# Tuning a minibinder against a Winogradskyella nucleoside-triphosphatase

The target was a nucleoside-triphosphatase from Winogradskyella, possibly a single domain of a longer protein.

Target sequence: MIYILTGDIRIGKTTALLDWCKNRSDTDGVLCPDDDKGKRYFLNIKSKNSYPLAANTNTEEDNIVSIGPFQFLKSSFQNANDYLVHCNEKRDYSYLIVDELGKLELKNVGLHDSAKHIVIQHENSKSHHIILVVRESLLSEIIEHYNISQYSVLRKEDLEILK

The starting design was a 72-residue minibinder with three helices.

Starting sequence: QESIFQFFKRIREDNADEWDEEDLERLQRRLYFELEEFASSDLSPEEREEFFKQFRAAMRPVLKALEKKRKQ

Backbone model:
């Protein structure tokens, strides 16, 4: 089953997922929280490994991908894509979280490399589900981009109904 | 390493109206953090004036775009 977690609330989706995952053993994937400075980082849910996504002071130019005023680490996207592919191969979850699909993925970069396979392989699954985090403003574009025909839309308050 | 002035420049040169409210709020949060860091730095009066000039020039389009999004 494909679930799409969306909403007009600017913060709280990743925090709600973090809290929801703390009480479970059947979740995996990648979360993308903000630090206090508004800089994003990735968190691998089961491995608990975290790594910066926003570029830092020592970032080499060839390791930067930019969109507008934002600069991100190419290596961090590669790491997150590799982790998600590994999760998809193992299927050691009931819910696989992909946080988030946005403007970069609409350009076939960012988390696109893992997402395109994960979406296809979970659309009709009854035992393994995915949760895609998508901003409300991009929801229609993301659905079309990945040809998602069977999905359920969730708000953060709806996470408690899963199972 | 990116300088803070290069960050301000990227904000000024981009079209803030093309960003959603969530990204605009990230930019605002980052800009306020840089203002707080600047307040604790040991800069000359000339450096301080240049910082505030570029900070205002970066923040203004972000705030205008946020106001516009919140009216919808």
């Amino acid at each position: 089953m494909i679930y799409i977690l969306t909403g007009d609330i600017r913060i709280g989706k990743t925090t709600a997922l973090l809290d929801w995952c703390k009480n479970r053993s059947d979740t995996d994937g990648v979360l993308c929280p903000d630090d206090d400075k508004g800089k994003r980082y990735f968190l691998n849910i089961k491995s608990k490994n975290s790594y910066p996504l926003a570029a830092n002071t020592n970032t080499e130019e060839d390791n930067i991908v930019s969109i507008g005023p934002f600069q991100f680490l190419k290596s961090s996207f590669q790491n997150a894509n590799d982790y998600l592919v590994h999760c998809n191969e193992k299927r050691d979850y009931s819910y696989l979280i992909v946080d988030e699909l946005g403007k970069l993925e609409l350009k076939n970069v960012g988390l696109h490399d893992s997402a395109k396979h994960i979406v296809i392989q979970h659309e009709n699954s009854k035992s393994h589900h995915i949760i895609l985090v998508v901003r409300e403003s991009l929801l229609s574009e993301i659905i079309e981009h990945y040809n998602i025909s069977q999905y359920s839309v969730l708000r953060k308050e709806d996470l408690e109904i899963l199972k | 390493q990116e300088s803070i002035f290069q960050f301000f420049k990227r904000i000024r040169e981009d079209n803030a109206d093309e960003w959603d409210e969530e990204d605009l709020e990230r930019l605002q949060r980052r800009l306020y953090f840089e203002l707080e860091e600047f307040a604790s730095s040991d800069l000359s009066p000339e450096e301080r004036e240049e910082f505030f000039k570029q900070f205002r020039a970066a923040m203004r389009p972000v705030l205008k775009a946020l106001e516009k999004k919140r009216k919808q």

The site centred on target residues G68, P69, F70 and Q71. Around them lay the positively charged R10, K37, K39, R40, K103 and R135, and the acidic D34 and E100.

All structures and binding outcomes here were computational predictions, presumably reasonable guesses but not measured results. Each mutant was compared with the reference, meaning the best design up to that point. Swaps always name binder positions.

## 1. E18W

Binder E18, in the loop after helix 1, hydrogen-bonded through its backbone to target K103. From what the model said, E18W likely diminished binding greatly. The mutant could not be placed reliably on the target. A backbone bond needs no particular side chain, so the contacts did not explain this, though replacing the glutamate may have disturbed the loop.

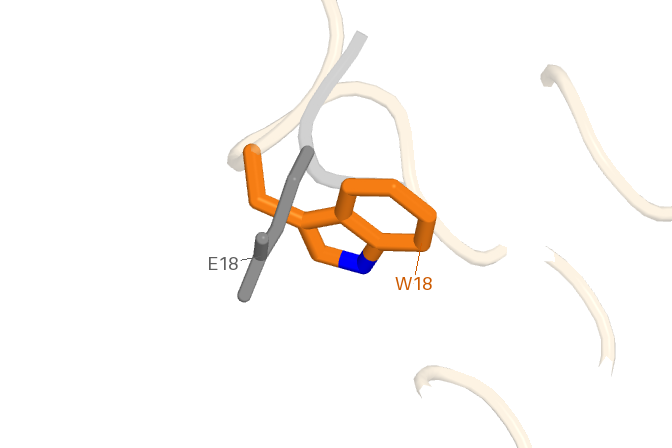
E18W, with the old side chain in gray and the new one in orange; target residues, blue in these close-ups, were too distant to draw. Here and below, any dashes link polar atoms that lie close in one sampled model; the text goes by what most predictions agree on, which may be fewer bonds.

## 2. L27F/R29T

In helix 2, binder L27 rested on target P69 and F70, and R29 formed a salt bridge with target D34. The mutant's predicted grip on the target was no tighter or looser than before. F27 only grazed target F70, and T29 only brushed target G38. Gains elsewhere may have compensated: binder F7 and I11 reached target P69, and binder D23 paired with target K103.

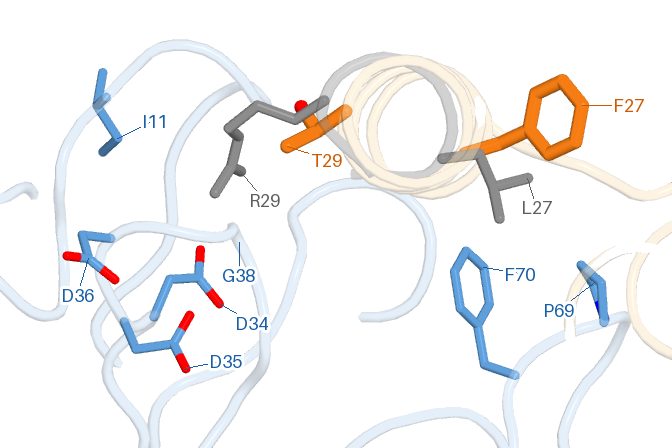
L27F/R29T, with target D34, G38, P69 and F70.

## 3. R30I

Binder R30, in helix 2, held its positive charge close to target K39. The modelled interaction was essentially unaffected by R30I. The isoleucine settled against target G38, but removing the like charge was apparently not enough to help.

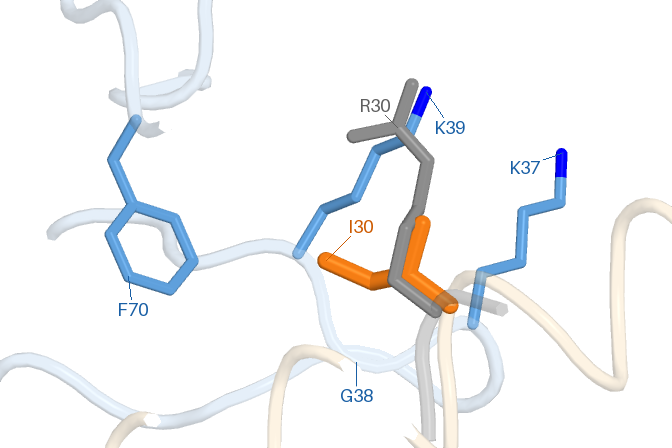
R30I, with target K37, G38, K39 and F70.

## 4. D14H

Binder D14, in the loop after helix 1, lay against target P69. According to the model, D14H likely enhanced binding, and the mutant became the reference. The histidine touched both G68 and P69 of the target and hydrogen-bonded to the G68 backbone. Glycine leaves its backbone exposed, and covering that spot with a polar, uncharged side chain probably helped.

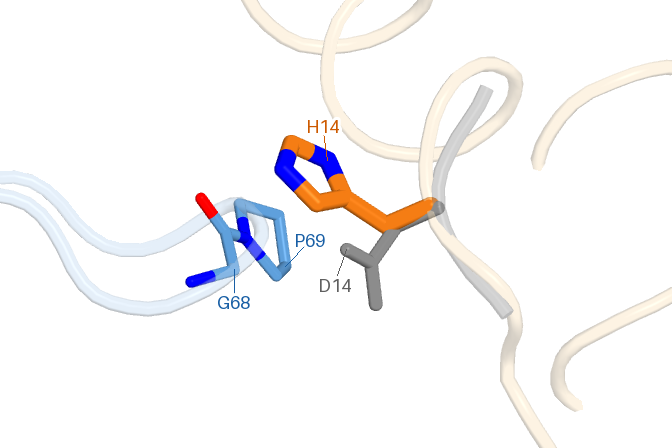
D14H, with target G68 and P69.

## 5. W19Y/F33W

Binder W19, in the same loop, spread across target I67 through F70 and reached K103, while F33 in helix 2 leaned on target K37. The mutant's computed grip was looser than before. Y19 kept only target G68 and P69, and W33 still met target K37. The smaller ring at 19 was a plausible cause, although the extra bulk at 33 could also have contributed.

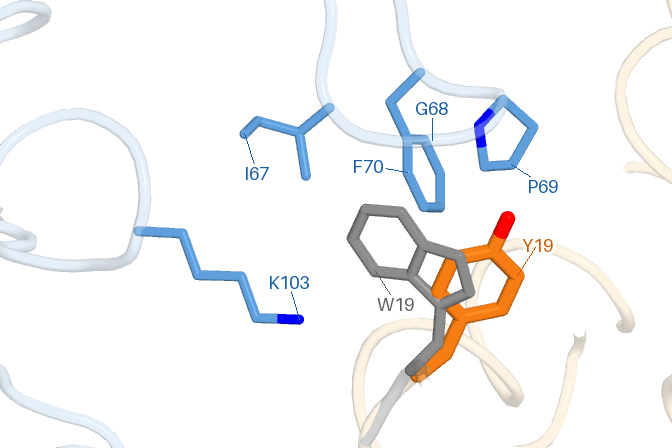
W19Y, with target I67, G68, P69, F70 and K103.

## 6. E2R/S3D/R30L/F33A

In helix 1, binder E2 had no lasting contact and S3 touched target T57. In helix 2, R30 sat against the like-charged target K39, and F33 against target K37. The predicted interaction benefited, and these swaps were carried into the new reference.

L30 lay on target G38 and K39, while D3 and A33 kept their predecessors' partners and R2 stayed free. Leucine suits the hydrocarbon stem of a lysine, and the swap removed a charge repulsion. Since R30I alone had made little difference, however, the gain may have depended on leucine's shape or on the other swaps.

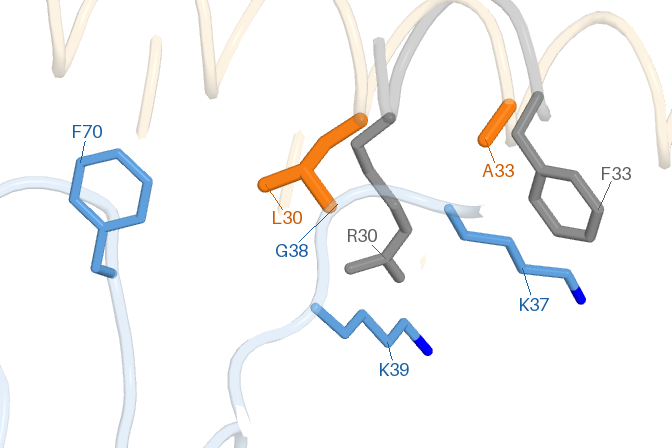
R30L/F33A, with target K37, G38, K39 and F70.

## 7. I11L/E21Q/D23Q/E25L

Binder I11, in helix 1, grazed target P69. In helix 2, E21 touched target I9, and E25 brushed target I9 and R10. Binder D23 rested on target F70 and formed salt bridges with K103 and R135. The model suggested that this mutant likely bound far more weakly, and it gave no trustworthy arrangement for the complex. Stripping acids from beside a positive surface, especially D23, was a likely cause, but no swap was tested alone.

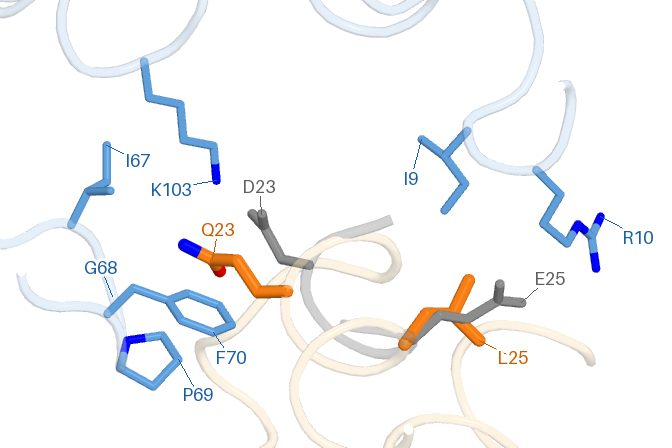
D23Q/E25L, with target I9, R10, F70 and K103.

## 8. L24I/E37D

Neither binder L24 nor E37, both in helix 2, had a steady partner on the target. The mutant's predicted grip was much tighter than before, and it became the reference.

D37 lay against target K37 and formed a salt bridge with it, while I24 still made no contact. The hydrogen bonds from binder H14 to target G68 and from the binder E18 backbone to target K103 also reappeared. The shorter acid may have held its charge in a better place, though I24 could have helped by adjusting the binder's own packing.

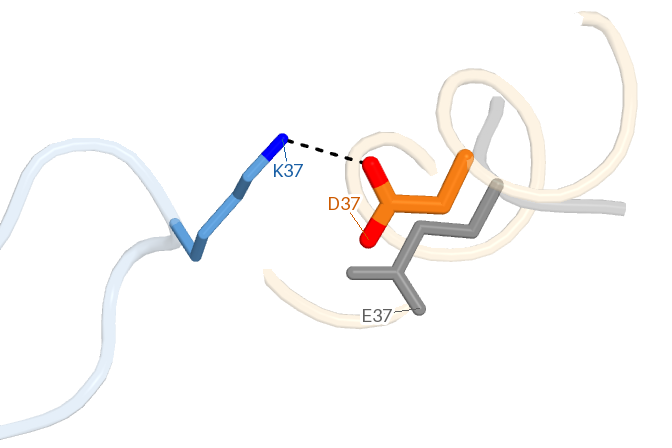
E37D, with target K37.

## 9. K64R

Binder K64, in helix 3, made no regular contact with the target. The modelled interaction was largely unchanged by K64R. The arginine stayed clear of the target too, and it preserved the charge.

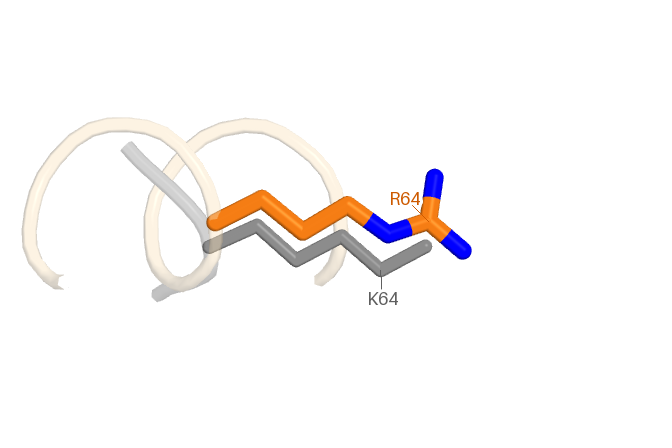
K64R, with no target residue near enough to draw.

## 10. Q54L

Binder Q54 was another helix 3 residue without a partner. Going by the model, Q54L likely had no real effect on binding. The leucine found no target surface to cover, which probably left its hydrophobicity unused.

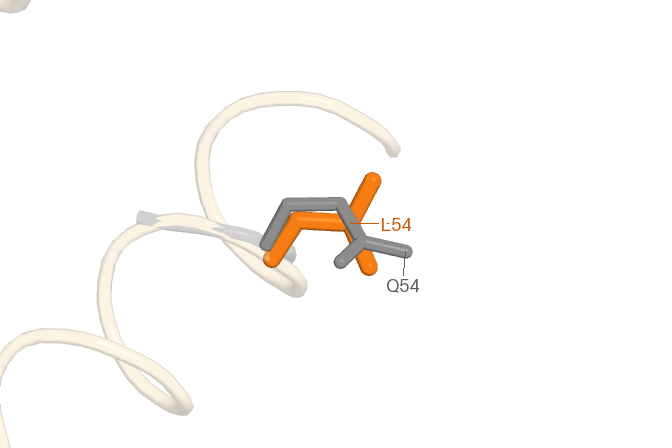
Q54L, with no target residue in range.

## 11. R10D/E21K/E22L/E34L

Binder R10, in helix 1, lay on target P69 and Q71, hydrogen-bonding to Q71 and to the P69 backbone. In helix 2, E22 touched target I9 and formed a salt bridge with R135, despite the nearby target E100. Binder E21 grazed target R10, and E34 had no partner.

The mutant's expected grip was far looser than before, with no dependable placement on the target. Aspartate cannot donate arginine's hydrogen bonds, leucine cannot form a salt bridge, and K21 brought positive charge to an already positive site. Any of these could have contributed.

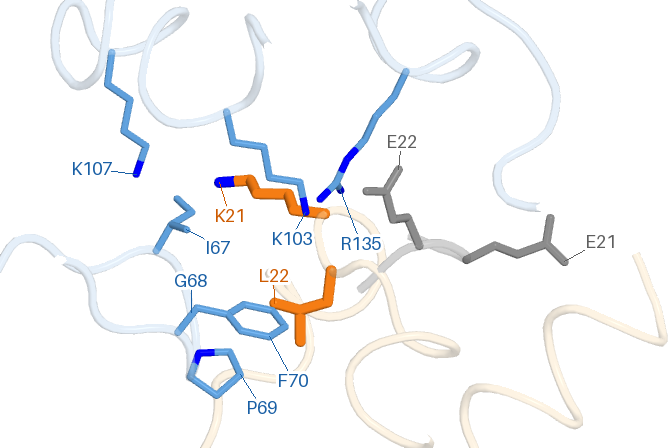
E21K/E22L, laid onto the earlier design's pose, with target P69, F70, K103 and R135.

## 12. D23F/E25A/R26H/D37S

Along helix 2, binder D23 paired with target K103 and R135, E25 brushed target I9 and R10, and D37 paired with target K37. Binder R26 formed a salt bridge with target D34 and lay on R40 and F70, close to the positive charges of R40 and R135. The predicted interaction suffered badly, and the model settled on no convincing complex. Losing charged partners along so much of the helix was the probable reason.

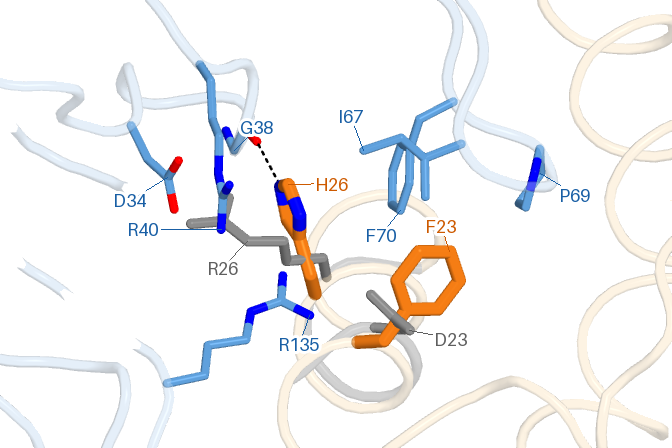
D23F/R26H, with target D34, R40, F70 and R135.

## 13. D3P/E18A/R26E/L27A

Binder D3 hydrogen-bonded to target T57, and the E18 backbone to target K103. Binder R26 paired with target D34 and touched R40 and F70, while L27 covered target P69 and F70. By the model's account, these swaps likely cut binding sharply.

P3 touched target T57 without the hydrogen bond, A18 lost contact, and A27 kept only target F70. Binder D20 also let go of target R135 and S137, pairing with K103 instead. E26 traded target D34 for a salt bridge with R40, which apparently could not offset the combined losses.

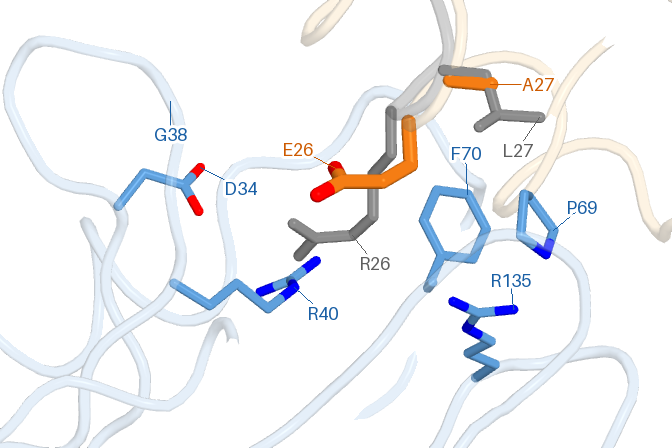
R26E/L27A, with target D34, R40, P69 and F70.

## 14. Q6A

Binder Q6, in helix 1, had no persistent contact with the target. The Q6A mutant's computed grip was about as tight as before. Alanine also made no contact and suits a helix, so there was probably little to disturb.

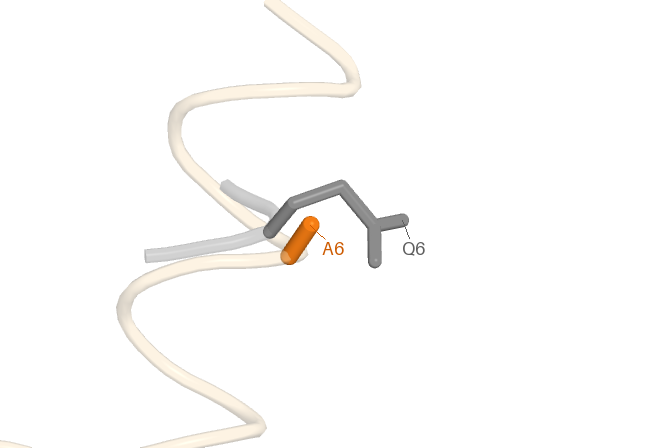
Q6A, with no target residue close enough to show.

## 15. K9R/H14T/E25D/R60K

Binder H14 covered target G68 and P69 and hydrogen-bonded to the G68 backbone, while E25 grazed target I9 and R10. Binder K9 in helix 1 and R60 in helix 3 had no partners. The predicted interaction was essentially unaffected.

T14 lost the hydrogen bond but still covered both residues, D25 lay against target I9, and R9 and K60 stayed free. Binder R26 gained a hydrogen bond to the target G38 backbone. Either that compensated, or covering G68 mattered more than bonding to it.

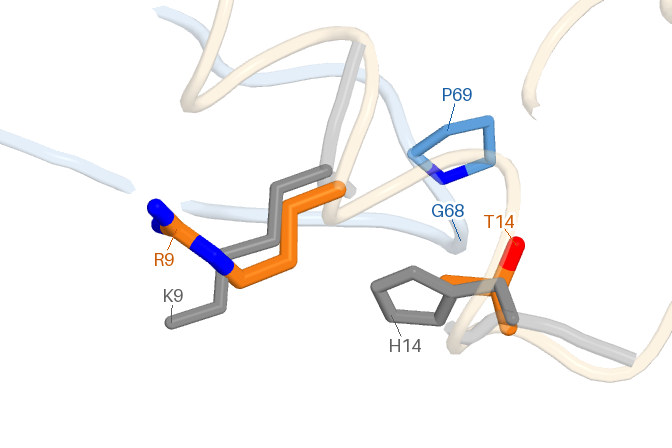
K9R/H14T, with target G68 and P69.

## 16. H14L/R29S

Binder H14 lay on target G68 and P69 and bonded to the G68 backbone, and R29 paired with target D34. From what the model said, H14L/R29S likely weakened binding severely. No reliable binding position emerged. Threonine had been tolerated at each position in other mutants, so the lost bonds alone seemed an incomplete explanation. A wholly nonpolar leucine may have fitted poorly against the exposed backbone, or the losses may have added up.

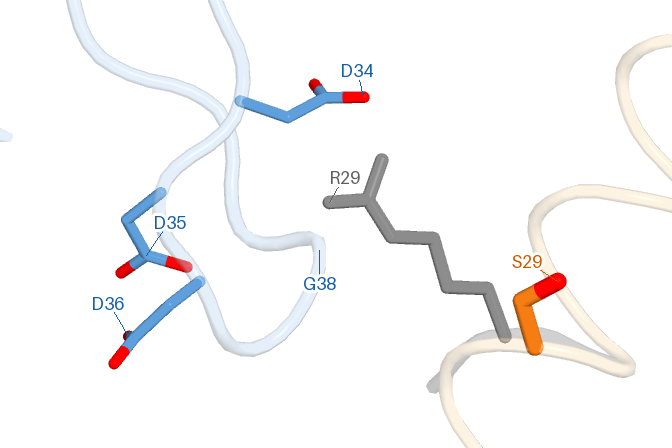
R29S, laid onto the earlier design's pose, with target D34, D35, D36 and G38.

## 17. Q6A/E67A

Binder Q6 in helix 1 and E67 in helix 3 both lacked steady target contacts. The mutant's modelled grip was neither tighter nor looser than before. Both alanines stayed off the interface, which likely explained the tolerance.

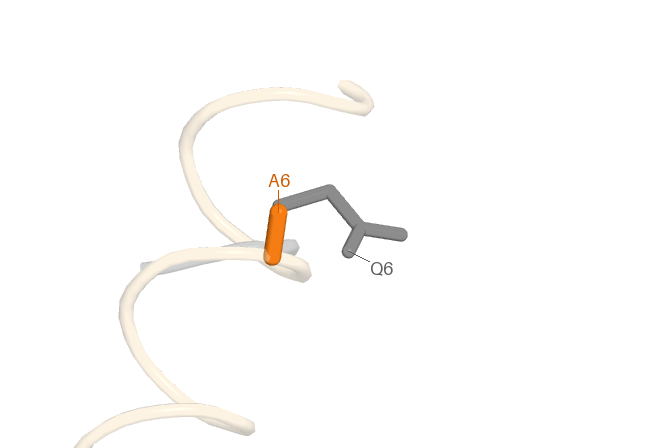
Q6A, with no target residue nearby to draw.

## 18. E21L/F38L

In helix 2, binder E21 only skimmed target R10, and F38 had no partner. The computed interaction was much the same after E21L/F38L. Neither leucine engaged the target. The acid at 21 therefore seemed dispensable, pointing to D23 and E22 as the more important acids removed in mutants 7 and 11.

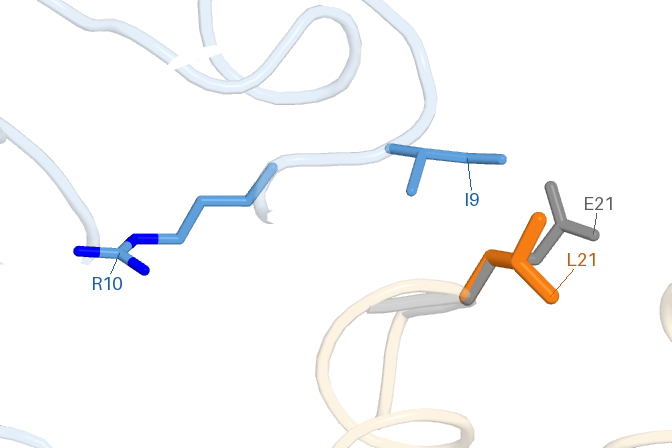
E21L, with target I9 and R10.

## 19. R10E/L30Y

Binder R10 hydrogen-bonded to target Q71 and the P69 backbone, and L30 rested on target G38, K39 and F70. The model indicated that R10E/L30Y likely reduced binding by a wide margin.

E10 still touched target P69 but made none of the hydrogen bonds, and binder W19 lost its contact with that proline. Y30 kept all of leucine's partners. This pointed to the missing arginine, in line with mutant 11, although tyrosine's bulk could not be excluded.

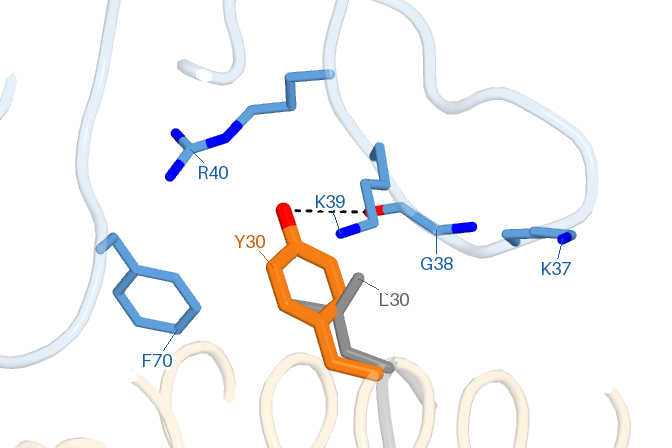
L30Y, with target G38, K39, R40 and F70.

## The final design

The best design overall was mutant 8, which carried E2R/S3D/D14H/L24I/R30L/F33A/E37D. It was predicted to bind far better than the starting design, and its interface was modelled with confidence.

Final sequence: QRDIFQFFKRIREHNADEWDEEDIERLQRLLYAELEDFASSDLSPEEREEFFKQFRAAMRPVLKALEKKRKQ

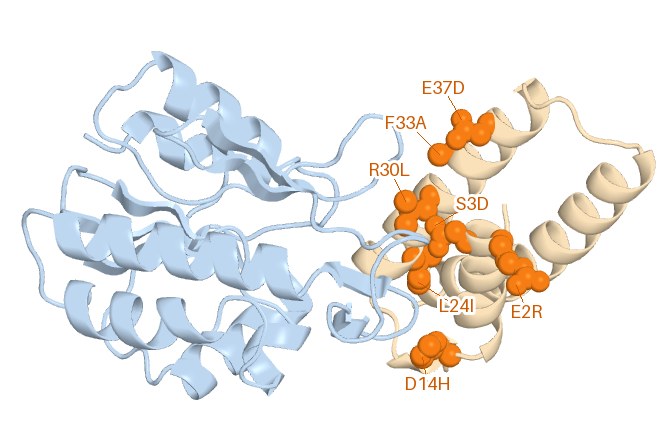
The whole final complex, with the target in pale blue, the binder in pale orange and side chains that differ from the start as orange spheres.

## What this target wants from a binder

The predictions favored close coverage of target G68 through Q71. On the binder, that meant arginine at 10 to donate hydrogen bonds, histidine at 14 (threonine was tolerated), tryptophan at 19, and leucine at 27 and 30, with L30 also reaching target G38 and K39. A small alanine sufficed at 33.

Around that patch, they favored matched charges. Binder D20, E22 and D23 met target R135, with D23 also reaching K103, and binder D37 met target K37. Binder R26 and the more replaceable R29 faced target D34. Only the swap to histidine at 14 improved predicted binding on its own, so most of these preferences were inferred from grouped swaps and contacts.

The changes to avoid were tryptophan in place of binder E18 and, judging from combinations, an acid at 10, leucine at 14, or loss of the native charges at 22, 23 and 26. The swaps tried at binder positions 6, 54, 64 and 67, away from the interface, offered no predicted gain.